# Side-chain swaps in a minibinder against a MaoC family dehydratase

The starting design was a helical minibinder of 64 residues, modelled against a loop-rich surface of a MaoC family dehydratase from Microbacteriaceae. All structures and binding effects described here were computed, not measured.

Target sequence: MTPLETSYGDIDDLVGRELGVADWCLVDQARVTEFARVTGDDQWIHTDGARAASGPFGGTVVHGYLSLAMLPMMTRTVLQIAGLASVINYGVNRVRFPRPIRVGLAVRDRITVRAVETSSVSKRLVLTHTVEIDDGGAKPGCVAETISLLIPAAGQDAA

Starting binder sequence: MTEEEWKELAKGQADFLRNQYPDPDYEYTDEEIKEHLKKMREKRPEENLLILLEMFRNGEKFPV

Computed backbone of the complex, before any changes:
């Protein structure tokens, strides 16, 4: 899927619009095990395949925070913004994990522009994300609102 | 696994899903629960299902 292309000046036109959905991204055990190691969240439901096989999901599950952490990489496949000097991961508003994601399934990020908040020097891009799971169910694995601070390249405020 | 054991496990699993994941914007439907239980019974080894039943009987909490 080719990302939607826009610019610092034009991003405001997309408010309220669903931009698209990322391609399916596999979340395998190797990735989950590394996330457990680097964060210290190594609970058995994420890391112990034998024990998790007898658990309520029949296998290990992806950390909620890992699904949140994957949003920037998935966003880049959906949206590209020209005219920027930088993009700063400013924060998140509301994040929920409505159900767990079984390790070994693919996920995809469905993205809507919720708001663009303009100042004299930057724009705050607020995106709504719905992380879908490739298992036939409608309930998402993550719903989140992310805030990116867009810093324009020199001369972009004329657009 | 007896039908009685399965019915007990199925109720425990359905209750677990609804109680642990109660998002008001994304509630589990009865059809989603039925499909989950169907796949669970079809795809998981009986010995693992019996272990899970015992976990529910013991009130075991599961990490998130």
């Amino acid at each position: 899927m080719t990302p939607l292309e826009t610019s610092y000046g034009d991003i405001d036109d997309l408010v309220g619009r669903e931009l698209g959905v990322a391609d399916w991204c596999l979340v395998d055990q190797a990735r989950v095990t590394e996330f457990a190691r680097v964060t210290g969240d190594d609970q058995w439901i994420h890391t112990d395949g034998a024990r998790a096989a007898s658990g309520p999901f029949g296998g290990t599950v992806v950390h909620g925070y890992l699904s949140l952490a994957m949003l920037p990489m998935m966003t880049r496949t959906v949206l590209q913004i020209a005219g920027l000097a930088s993009v700063i991961n400013y924060g998140v508003n509301r994040v929920r994990f409505p159900r767990p994601i079984r390790v070994g399934l693919a996920v995809r990020d469905r993205i809507t522009v919720r708001a663009v908040e303009t100042s004299s020097v930057s724009k705050r891009l607020v995106l709504t994300h719905t992380v879908e799971i490739d298992d036939g169910g409608a309930k998402p694995g993550c719903v989140a609102e992310t805030i990116s601070l867009l810093i324009p390249a020199a001369g972009q405020d004329a657009a | 696994m007896t039908e009685e054991e399965w019915k007990e496990l199925a109720k425990g699993q359905a209750d677990f899903l609804r109680n642990q994941y109660p998002d008001p914007d994304y509630e589990y439907t009865d059809e989603e629960i039925k499909e989950h239980l169907k796949k669970m019974r079809e795809k998981r080894p009986e010995e693992n299902l019996l272990i899970l039943l015992e976990m529910f009987r013991n009130g075991e909490k599961f990490p998130v």

The binder's Q13 and F16 (first helix), R44 (a loop) and N48, I51, L52 and M55 (third helix) gathered around target residues S54 to G58. A binder loop running from Y21 to Y28 lay across a second target patch, which included R96, P98 to P100, and K139. The binder's tail reached target Q43 to I45. Each design was compared with the baseline, meaning the best design up to that point.

## E27P

Binder loop residue E27, which only grazed target K139, was swapped for proline. The predicted effect on binding was an improvement, and E27P was carried forward. P27 made a backbone hydrogen bond with K139, perhaps because proline's restricted backbone held the loop in a suitable shape.

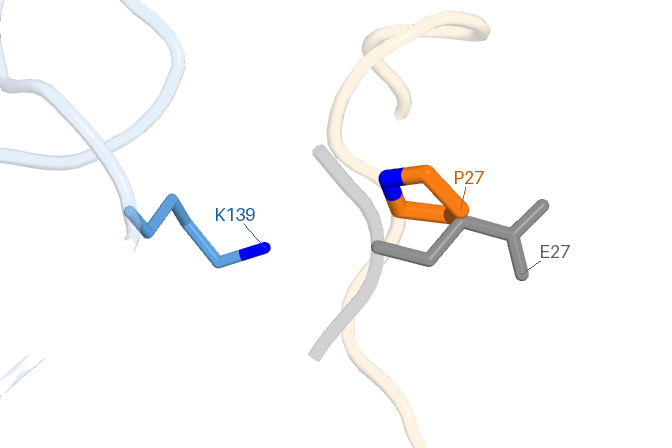
E27P beside target K139, with the old side chain in gray, the new one in orange and the target in blue. These views use one predicted model apiece and draw its polar contacts as dashes; the text goes by what most predictions agree on, which may be fewer bonds.

## Y21T

Threonine replaced the binder's loop residue Y21, which rested against target F57, P98, R99 and P100. This design showed a loss of predicted affinity and was set aside. T21 reached only P98, and binder D23 lost its own contact with that proline. Threonine was probably too small to cover the surface under the ring.

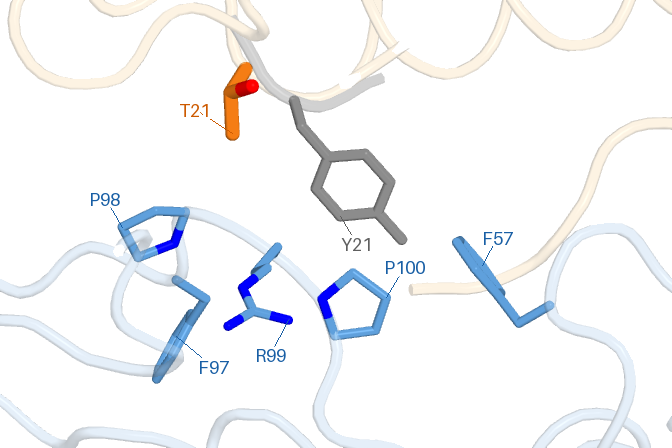
Y21T with target F57 and F97 to P100.

## Y21V

The same tyrosine, spanning target F57 and P98 to P100, was swapped for valine. Modelled binding dropped, so the baseline stood. V21 found no lasting contact with the target, suggesting that hydrophobicity without the ring's reach was insufficient.

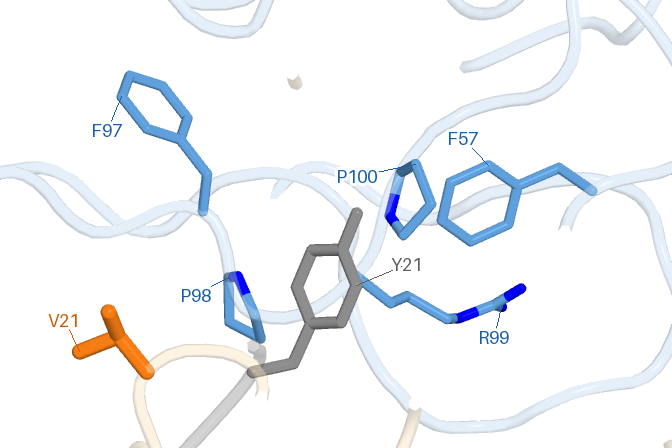
Y21V with target F57 and F97 to P100.

## L52K

In the binder's third helix, L52 lay against target G55 and P56. With lysine there, the binder was predicted to hold the target far less firmly, and leucine stayed. K52 merely brushed target S54 to P56. Binder Q13 lost its packing against target P56, as did binder D23 against target P98, although binder L17 gained contact with target F57. The likely cost was placing a charge on a snug surface that offered no counter-charge.

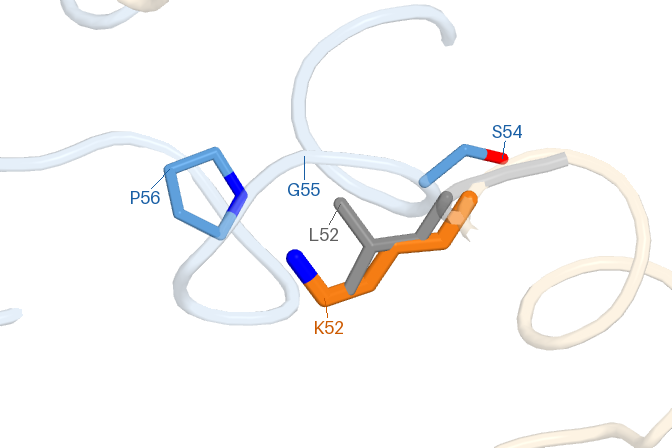
L52K with target S54, G55 and P56.

## R44T

Binder loop residue R44 hydrogen-bonded to the backbone of target G55 and P56 and leaned on F57 and G58. When it became threonine, computed affinity fell steeply, and the swap was discarded. The variant could not be placed reliably on the target, so its contacts were unknown. Threonine presumably could not reach the backbone carbonyls available to arginine's long side chain.

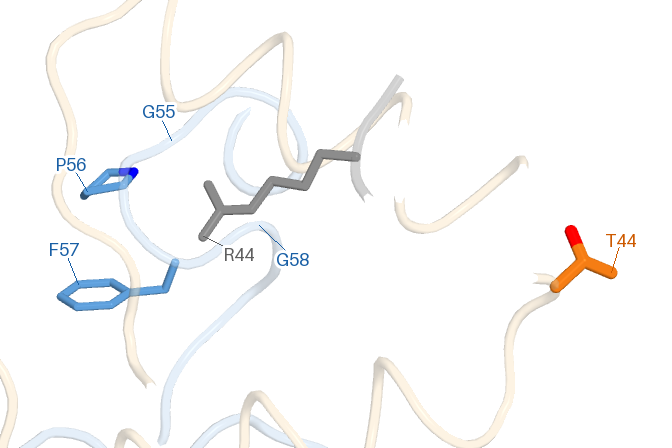
R44T, laid onto the earlier design's pose, with target G55 to G58.

## Y26D

Aspartate replaced binder loop residue Y26, which covered target P98, P140 and V143 and made a backbone hydrogen bond with K139. Judged against the baseline, the effect was a reduction in predicted binding, and tyrosine remained. D26 kept the hydrogen bond and added a salt bridge to K139, but this apparently did not repay the lost nonpolar packing.

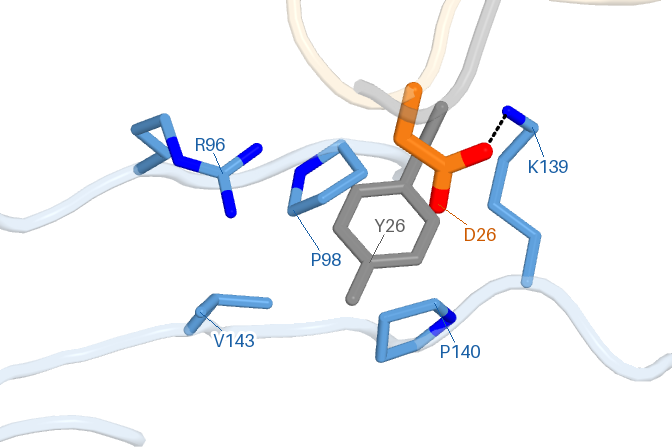
Y26D with target R96, P98, K139, P140 and V143.

## L52I

Binder L52, seated on target G55 and P56, was swapped for its isomer isoleucine. The result was a predicted affinity loss, leaving the baseline unchanged. I52 touched target S54 and G55 but no longer P56. Branching nearer the backbone may have drawn its bulk away from the proline ring.

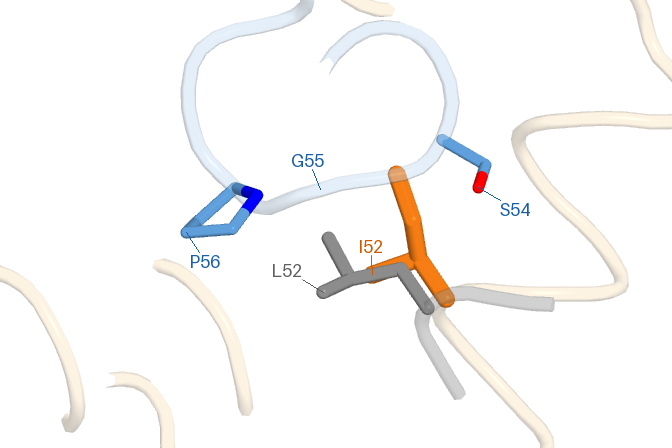
L52I with target S54, G55 and P56.

## Y21I

Isoleucine took the place of binder Y21 against target F57 and P98 to P100. Computed binding dropped sharply, and the swap was not kept. I21 only skimmed F57, P98 and P100, while binder D23 lost its contact with P98. A branched chain seemed a poor substitute for a flat ring, though the contacts did not explain why the penalty exceeded valine's.

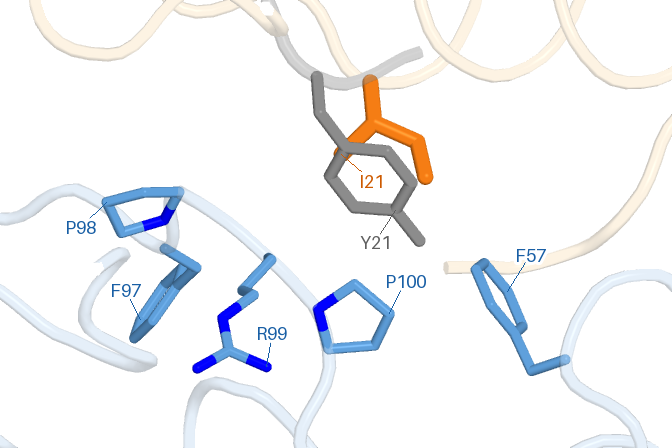
Y21I with target F57 and F97 to P100.

## D23S

Binder loop residue D23 formed a salt bridge with target R96 and sat against both R96 and P98. With serine instead, the binder held the target less firmly in the prediction, so aspartate stayed. S23 scarcely reached R96, and the missing charge pair was the likely cause.

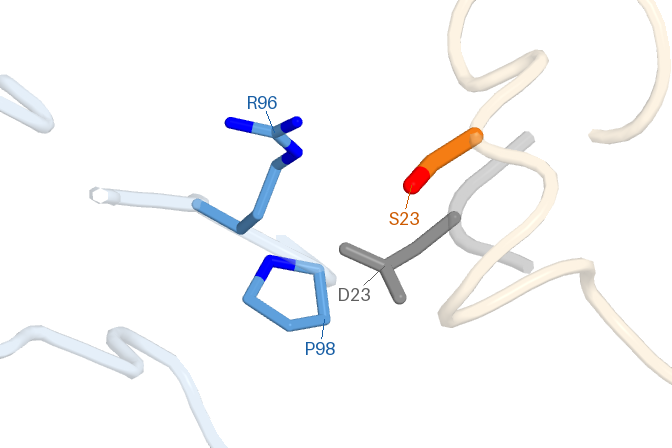
D23S with target R96 and P98.

## D23A

Binder D23, the partner of target R96 and P98, was next swapped for alanine. Expected affinity slipped, and the baseline stood. A23 had no persistent target contact. Together with the serine result, this suggested that the position needed its carboxylate, which neither small neutral residue could replace.

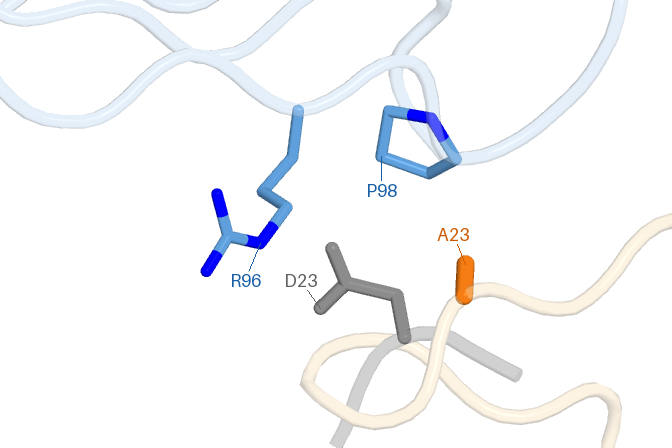
D23A with target R96 and P98.

## Y28W

Tryptophan replaced binder loop residue Y28, which in the baseline lay along target K139. The predicted effect on binding was neutral, and the swap was not adopted. W28 touched target R99 as well as K139, and binder L17 met target F57. The site appeared to accommodate a larger ring without rewarding it.

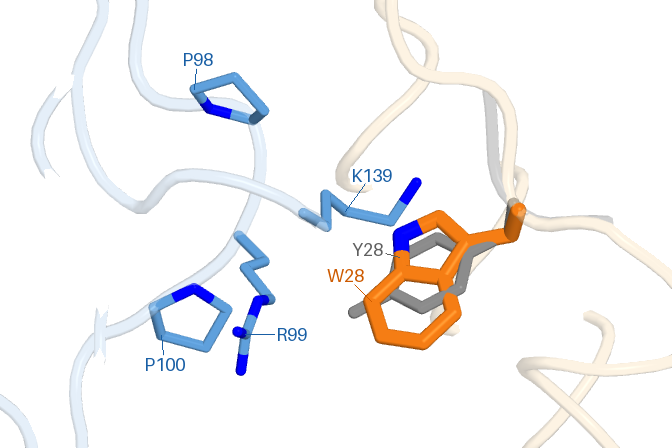
Y28W with target P98 to P100 and K139.

## Q13R

In the binder's first helix, Q13 nestled against target P56 and hydrogen-bonded to its backbone. The arginine variant lost predicted affinity and was set aside. R13 retained the hydrogen bond but not the packing. Binder P63 also parted from target W44, while binder Y26 gained packing against target K139. Glutamine's shorter side chain probably fitted the proline more closely.

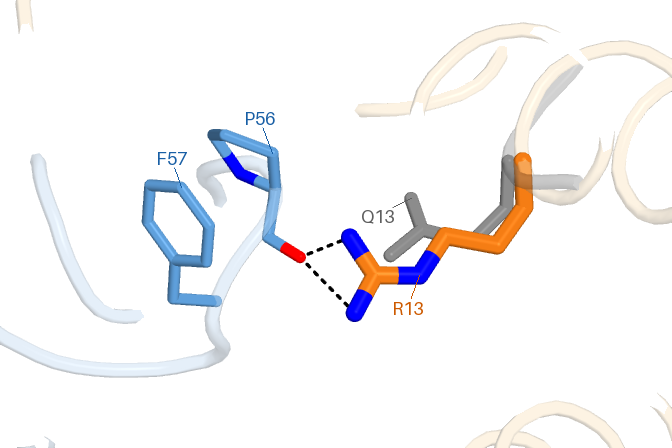
Q13R with target P56 and F57.

## Y26W

Binder Y26, lying over target P98, P140 and V143, was swapped for tryptophan. Modelled binding stayed about level, so tyrosine was retained. W26 preserved the backbone hydrogen bond with target K139 and rested on P98, K139 and P140, but not V143. Either ring seemed able to supply the packing that aspartate had lacked.

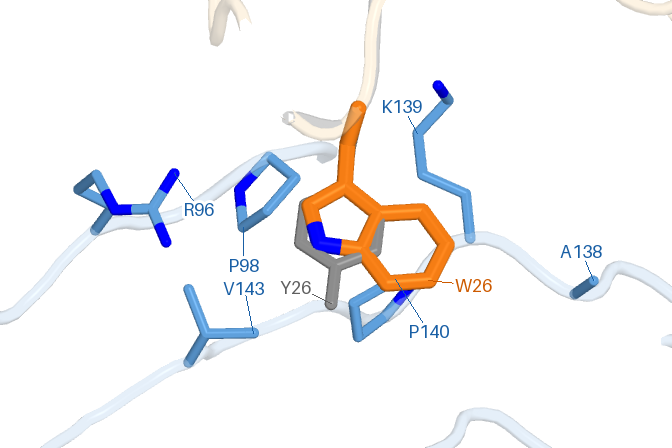
Y26W with target R96, P98, A138 to P140 and V143.

## Y21F

Phenylalanine replaced binder Y21, removing the hydroxyl from the ring that met target F57 and P98 to P100. The binder was predicted to hold the target more firmly, and Y21F joined E27P in the baseline. F21 kept the same partners, and binder Y26 gained packing against target K139. The hydroxyl may have been costly to bury without a hydrogen bond to the target.

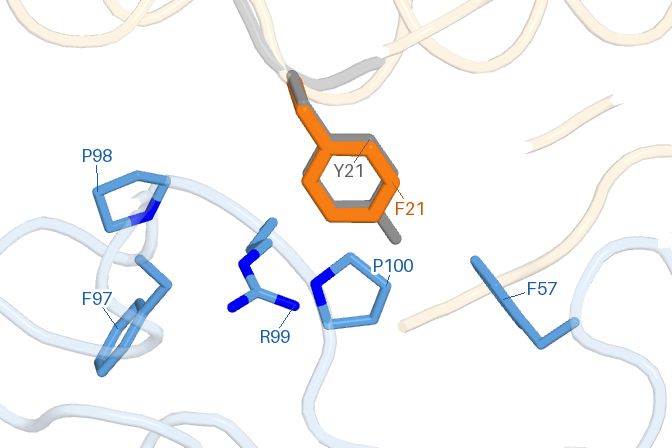
Y21F with target F57 and F97 to P100.

## F21M

The binder's new F21, bridging target F57 and P98 to P100, was swapped for methionine. Computed affinity slipped, and phenylalanine stayed. M21 contacted only R99 and P100, and binder Y28 lost touch with target R99. A flexible nonpolar chain apparently could not reproduce the ring's broad face.

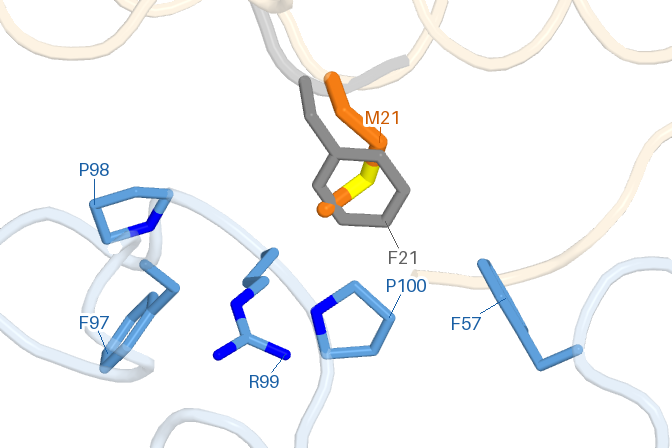
F21M with target F57 and F97 to P100.

## K7Q

Glutamine replaced K7, a residue of the binder's first helix with no stable target contact. The effect on predicted binding was neutral, and the baseline was unchanged. Q7 likewise made no lasting contact, as expected for a position outside the interface.

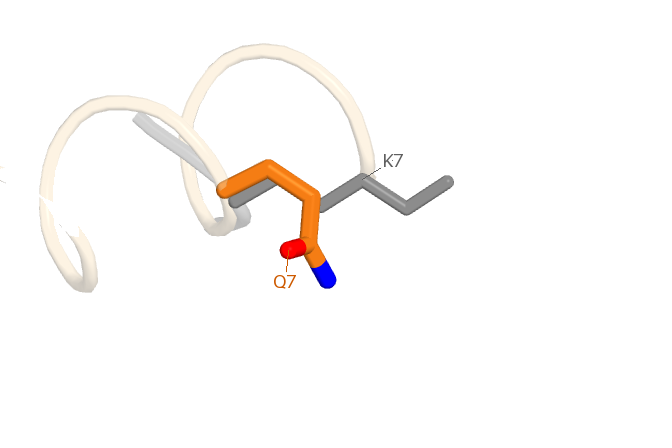
K7Q, with no target residue near enough to be drawn.

## D25E

Binder loop residue D25, which lay against target R96 and formed a salt bridge with it, was lengthened to glutamate. Predicted affinity was roughly at parity, so aspartate remained. E25 paired with both target R94 and R96 but lost the close packing. The added salt bridge may have been offset by that loss or by greater flexibility.

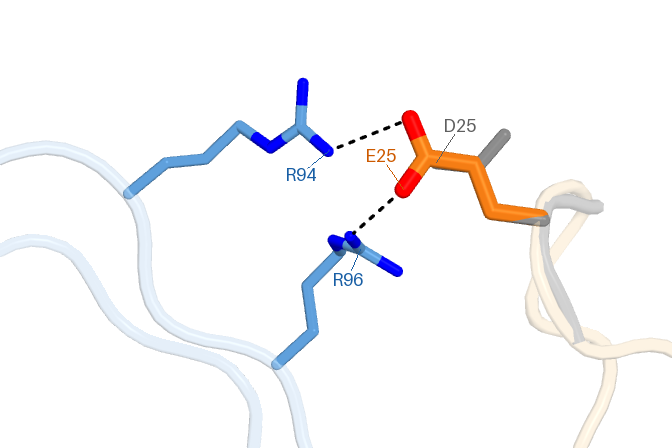
D25E with target R94 and R96.

## I51T

In the binder's third helix, I51 touched target S54 and was swapped for threonine. Computed binding stayed about level, and the swap was not carried forward. T51 still met S54, although binder V64 lost contact with target F57. The small, polar serine apparently did not require a large hydrophobic partner here.

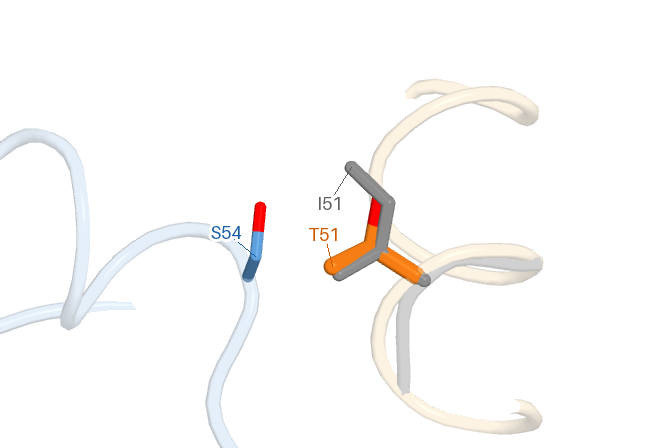
I51T with target S54.

## E27P+Y21F and the target's preferences

The best design overall carried E27P+Y21F and was predicted to bind better than the starting design.

Final binder sequence: MTEEEWKELAKGQADFLRNQFPDPDYPYTDEEIKEHLKKMREKRPEENLLILLEMFRNGEKFPV

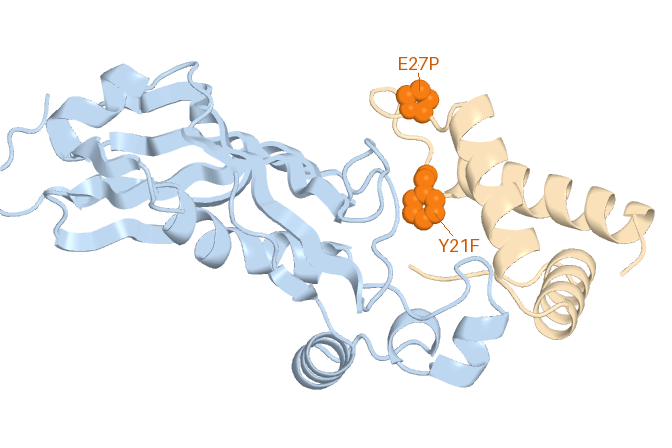
The final complex, with the target in pale blue, the binder in pale orange and the E27P+Y21F side chains as orange spheres.

Around target S54 to G58, the predictions favored backbone hydrogen bonds combined with a close fit. This meant a long hydrogen-bond donor, arginine, at binder position 44, together with leucine at 52 and glutamine at 13 against target P56. Threonine at 44 and lysine at 52 carried large penalties, and isoleucine at 52 and arginine at 13 were also unfavorable.

Around target P98, the predictions favored aromatic rings flanked by acidic residues. Binder position 21 did best with phenylalanine, position 27 benefited from proline, and positions 26 and 28 accepted tyrosine or tryptophan. Facing target R96, aspartate was preferred at binder position 23, while either acid served at 25. The swaps to avoid in this loop were those that removed the ring at 21 or 26, or the charge at 23. Additional contacts alone did not ensure better predicted binding.